# Reading the interface between a minibinder and RidA

The target is the bacterial enamine deaminase RidA. Its binding site is a helical surface bordered by loops, with both nonpolar and charged side chains.

Target sequence: MEFLNSGKILPAGLPFSEGVRVGQWLLLSGQMGIVPGTTRLVPGGIREEARQALMNVRVALEAHGLSLQRVAKCTIMLADIAEWQAFNEVYKEFFQAPYPARSALGASGLALGARVEIECMAVFD

Starting minibinder, 84 residues: GEIDLDEVFDFIYYAMKKYAPKKKYPRNFFKEMYEWYKEGAISRDVFKSVLKHHIEYVIRESKKGEKKLSKKDEEKLKKLKAKL

All structures and outcomes here are computed predictions, and none has been measured in an experiment.

At the start, the binder's third helix lies along the site, from Asp45 beside target Lys8 to Arg60 beside target Gln96. Binder Phe29 and Trp36, in the second helix, and Ile42, in a loop, add packing. Each candidate is made from the best design so far and compared with it.

## Along the third helix

What does the replacement H53N do in the middle of this helix?

Result: Predicted binding is weaker, and His53 stays. The histidine rests against target Met55, Arg58 and Phe94 and hydrogen-bonds to Arg58. The candidate has no reliable pose, but the smaller asparagine probably cannot fill the same space.

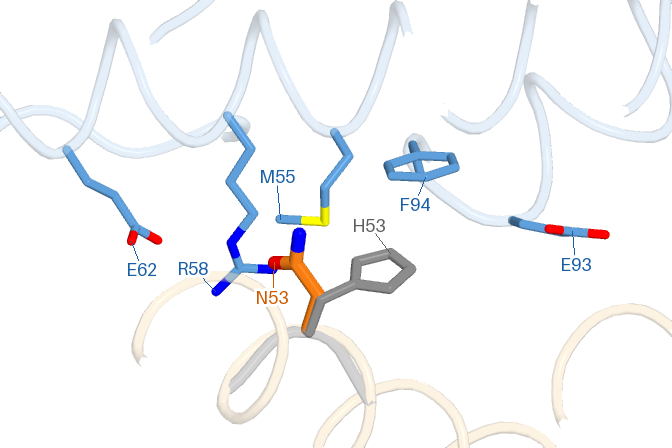
H53N laid onto the earlier pose, with the old side chain gray, the new one orange, and target Met55, Arg58, Glu62, Glu93 and Phe94 blue. Only one of the repeated predictions is pictured each time, with dashes for its possible hydrogen bonds; the text follows the consensus of the predictions, so the two can differ.

How does D45E, a longer side chain with the same charge, fare?

Result: It weakens predicted binding and is dropped. Binder Asp45 lies against target Lys8 and forms a salt bridge with it. Glutamate's contacts are uncertain, though its extra length may suit that pairing poorly.

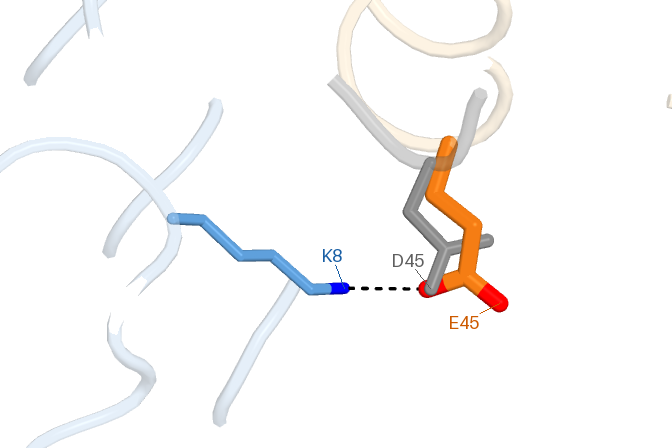
D45E beside target Lys8.

What happens with H53V?

Result: Predicted binding is weaker, so histidine remains. The candidate cannot be placed with confidence. Short, nonpolar valine cannot make histidine's hydrogen bond to target Arg58 and may fall short of Met55 and Phe94.

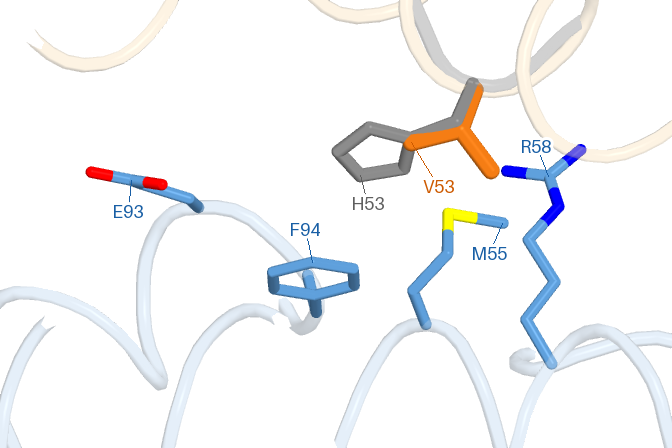
H53V laid onto the earlier pose, near target Met55, Arg58, Glu93 and Phe94.

What follows from K52R, which exchanges one positive side chain for another?

Result: Predicted binding is much stronger, and Arg52 is carried forward. Both residues form a salt bridge with target Glu62, and binder Ser49 now also touches target Val59. Arginine's broad guanidinium group may engage the carboxylate better, enough to outweigh its closeness to the positive target Arg58.

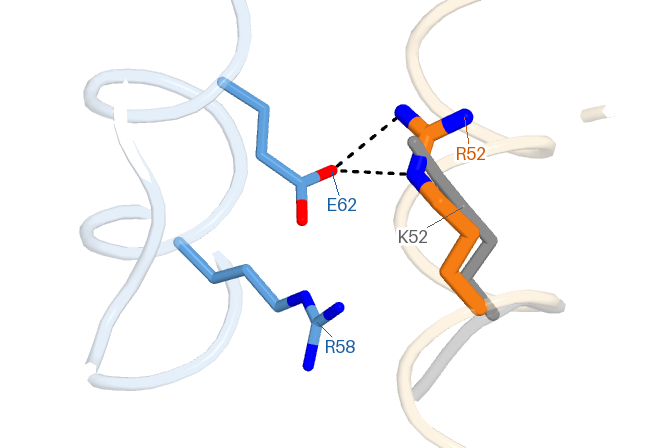
K52R with target Arg58 and Glu62.

And the opposite exchange farther along the helix, R60K?

Result: This candidate has much weaker predicted binding, so Arg60 stays. The arginine hydrogen-bonds to the backbone of target Glu93 and to Gln96, against which it also rests. No dependable pose emerges with lysine, which plausibly lacks the reach and spread of donors to do the same.

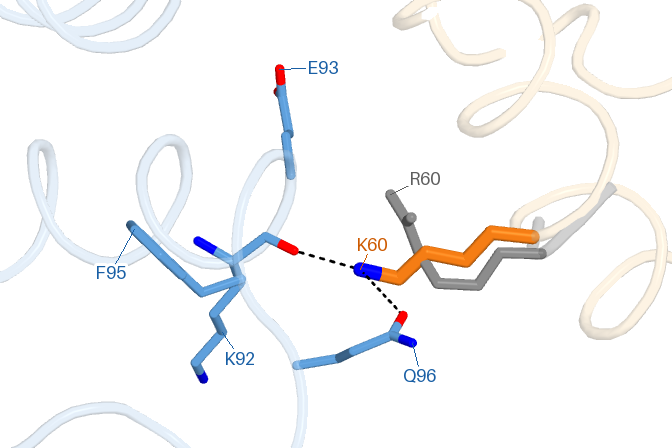
R60K near target Lys92, Glu93, Phe95 and Gln96.

How does R52H compare with the best design so far?

Result: Predicted binding is weaker, and Arg52 is retained. Histidine hydrogen-bonds to target Arg58 and Glu62, but the salt bridge with Glu62 is gone. A full positive charge seems more valuable here than those bonds.

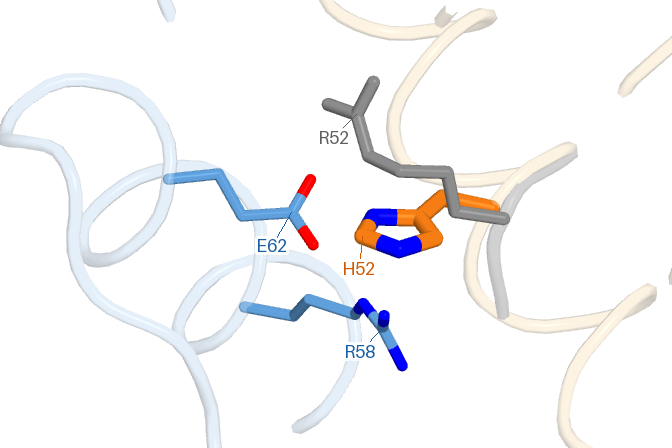
R52H with target Arg58 and Glu62.

## Across the second and third helices

What do F29L, S49Q and H53W do together?

Result: They make predicted binding much weaker, and none is kept. Beforehand, binder Phe29 lies against target Arg51, Gln52 and Met55, while binder Ser49 touches target Val59 and hydrogen-bonds to Glu62. The candidate has no trustworthy pose. Leucine may cover less surface, and glutamine or tryptophan may crowd the interface, but their effects cannot be separated.

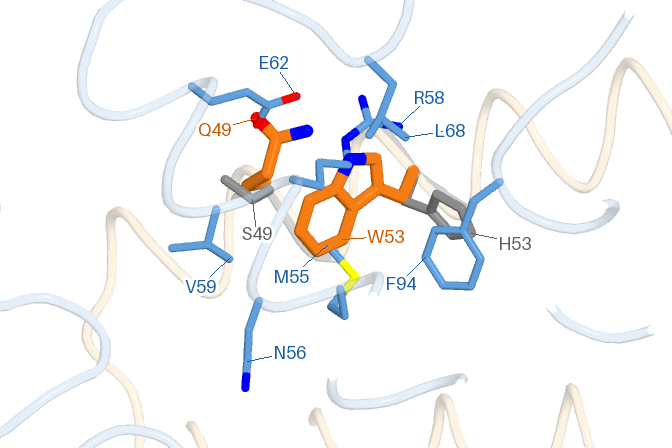
H53W and S49Q laid onto the earlier pose, near target Met55, Arg58, Val59, Glu62 and Phe94.

What is the effect of the charge reversal D45K?

Result: Predicted binding is much weaker, so Asp45 stays. The new contacts are unresolved, but lysine would likely turn the attraction to target Lys8 into repulsion. Taken with D45E, this suggests that both charge and length matter.

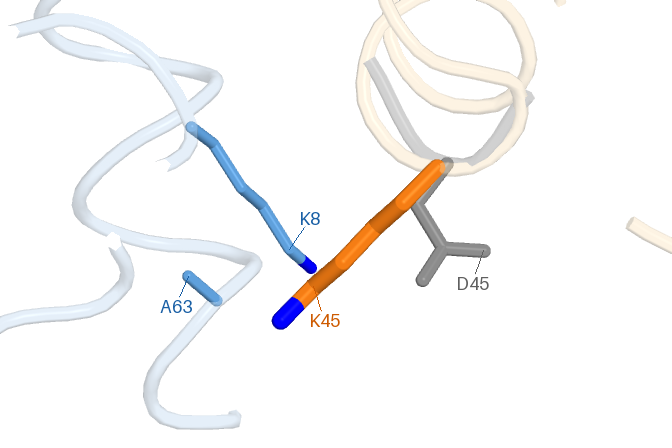
D45K laid onto the earlier pose, near target Lys8 and Ala63.

What does Y25E do in the second helix?

Result: Predicted binding becomes much stronger, and Glu25 joins the best design so far. Tyrosine has no consistent contact with the target, whereas glutamate forms salt bridges with target Arg47 and Arg51. Pairing with this positive patch probably explains the gain.

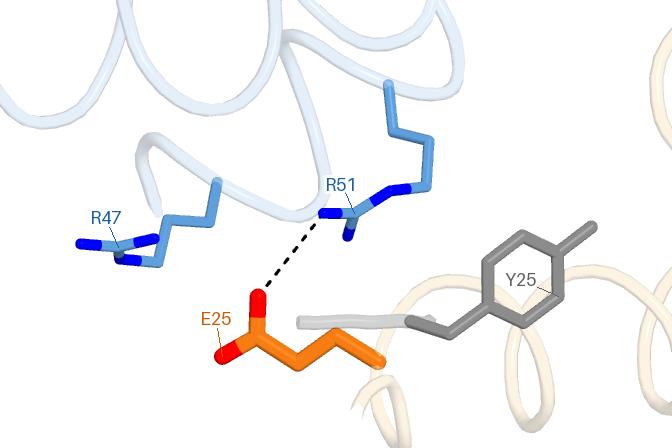
Y25E with target Arg47 and Arg51, the old binder laid onto the new pose.

How does H53F, one aromatic ring for another, fare?

Result: It gives weaker predicted binding and is set aside. Phenylalanine still meets target Met55, Arg58 and Phe94 and adds Glu93, while binder Val46 gains contact with target Pro36. However, the hydrogen bond to Arg58 is lost. Alongside the asparagine and valine results, this suggests that the position favors a ring that is both compact and polar.

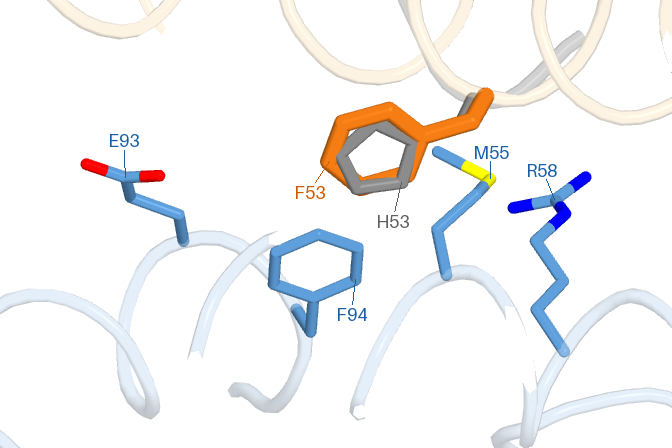
H53F among target Met55, Arg58, Glu93 and Phe94.

## The second helix and the loops

What comes of M33N?

Result: Predicted binding is stronger, and Asn33 is kept. Either residue only grazes target Gln52, so direct contacts do not explain the change. The benefit may be indirect, since binder Trp36 gains packing against target Gln52, and binder Val46 against target Pro36.

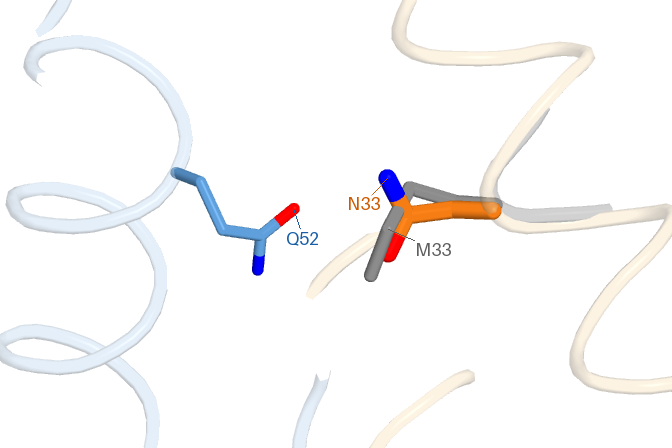
M33N beside target Gln52.

What happens when P26Y puts tyrosine in place of proline?

Result: Much weaker predicted binding follows, and Pro26 stays. Proline only brushes target Arg51 and Glu93, while tyrosine sits against both. Elsewhere, binder Ser49 loses contact with target Val59, and binder Arg60 loses its hydrogen bond to target Gln96. The larger ring may shift the way the third helix is seated.

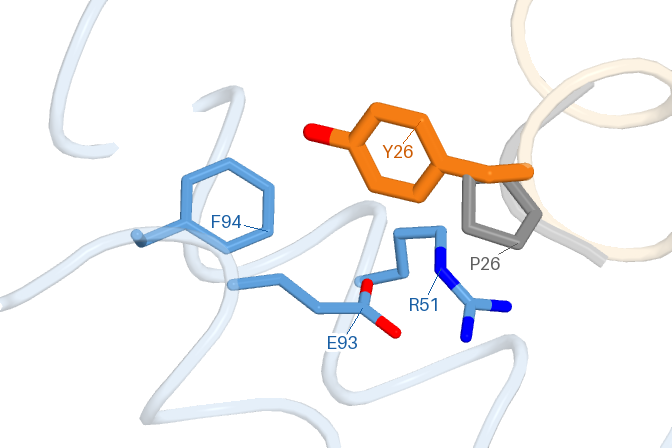
P26Y near target Arg51, Glu93 and Phe94.

What does the loop replacement A20L do?

Result: Predicted binding is about the same, and the candidate is not adopted. Neither alanine nor leucine makes a lasting contact with the target.

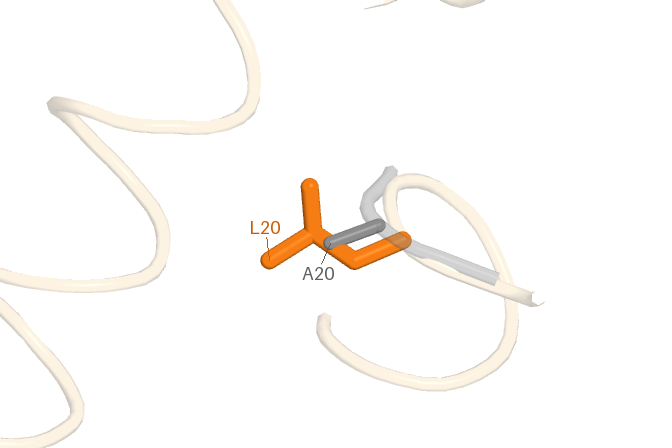
A20L, with no target residue close enough to draw.

How does Y37F fare in the second helix?

Result: There is little change in predicted binding, so Tyr37 remains. Neither ring engages the target steadily, which suggests that the hydroxyl has no role at the interface.

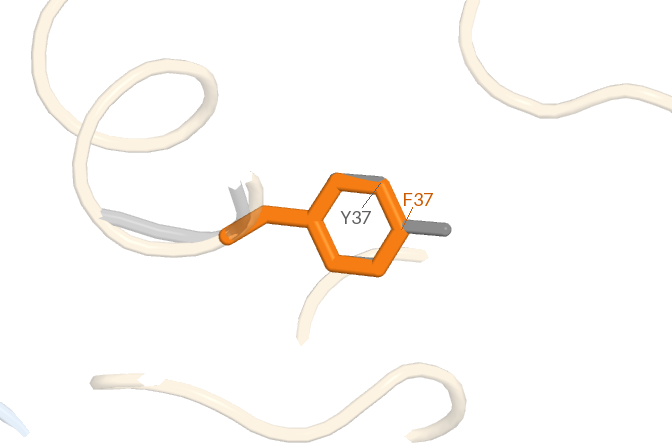
Y37F, with no target residue within drawing range.

What is the effect of E32D, which shortens an acidic side chain?

Result: Predicted binding is essentially unchanged, and Glu32 stays. Glutamate sits near the similarly charged target Glu48, whereas aspartate has no regular contact. Any repulsion there appears to cost little.

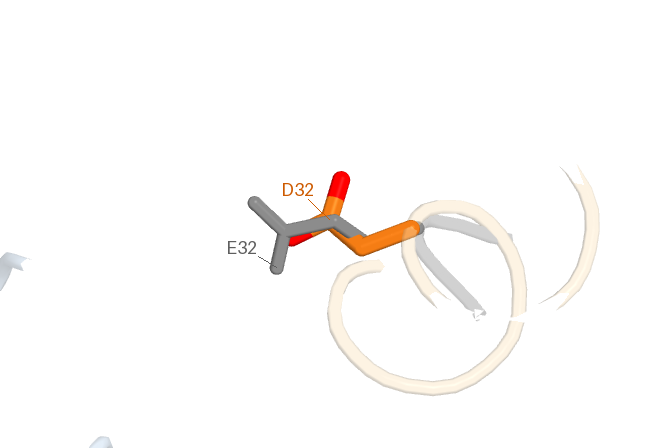
E32D, with no target residue near enough to show.

What do A20L, W36N and A41I do together?

Result: The combination strengthens predicted binding, and all three are carried forward. Binder Leu20 still has no stable contact. Binder Trp36 lies against target Val35, Val42 and Gln52, while asparagine only skims Val35. Binder Ala41 lightly touches target Pro36, and isoleucine extends that light contact to Val35, Gly37 and Thr38. Binder Glu32 also no longer sits close to target Glu48.

Because A20L alone is neutral, the gain probably involves position 36, position 41 or both. Neither is tested separately, and the contacts offer no clear explanation.

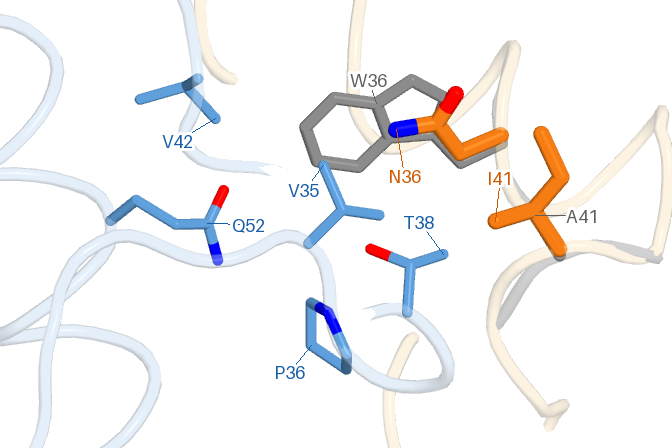
W36N and A41I near target Val35, Pro36, Thr38, Val42 and Gln52.

What does G1Q do at the binder's amino terminus?

Result: Predicted binding holds about level, and Gly1 is retained. Neither residue keeps in contact with the target.

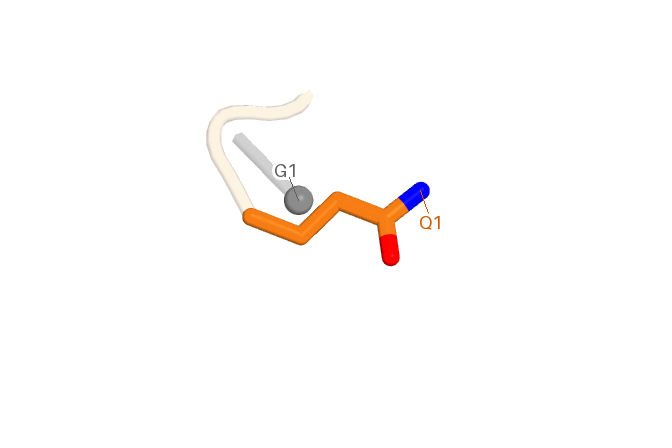
G1Q, with no target residue close enough to draw.

## The whole interface

The best design overall carries A20L, Y25E, M33N, W36N, A41I and K52R. Its predicted binding is much stronger than that of the starting design, and its interface is modelled with confidence.

Final sequence: GEIDLDEVFDFIYYAMKKYLPKKKEPRNFFKENYENYKEGIISRDVFKSVLRHHIEYVIRESKKGEKKLSKKDEEKLKKLKAKL

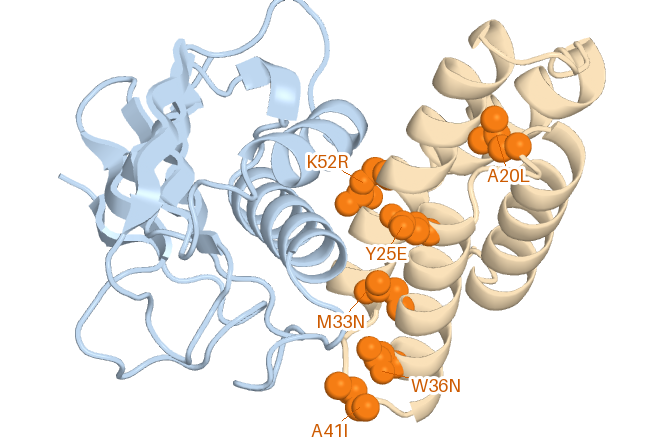
The final complex, with the target pale blue, the binder pale orange, and side chains that differ from the start as orange spheres.

For this target, the predictions favor a packed center surrounded by complementary charges. In the center, binder Phe29 and Val50 cover target Met55, binder Ile42 and Val46 meet target Pro36, and binder Tyr57 rests on target Glu93, although none of these is varied alone. Binder position 53 does best with histidine, which combines packing with a hydrogen bond to target Arg58.

Around that center, the predictions favor glutamate at binder position 25 for target Arg47 and Arg51, and the short aspartate at 45 for target Lys8. They favor arginine at 52 for target Glu62, and again at 60 for target Gln96 and the Glu93 backbone. Binder Ser49 and Glu56 add polar links to target Glu62 and Arg58, respectively. At the binder's edge, Asn33 is favored, as is the combination containing Asn36 and Ile41, for less certain reasons.

The predictions argue against a longer or positive side chain at binder position 45, histidine at 52, lysine at 60, tyrosine at 26, and asparagine, valine or phenylalanine at 53. Added packing does not appear to help when it comes at the expense of an existing hydrogen bond.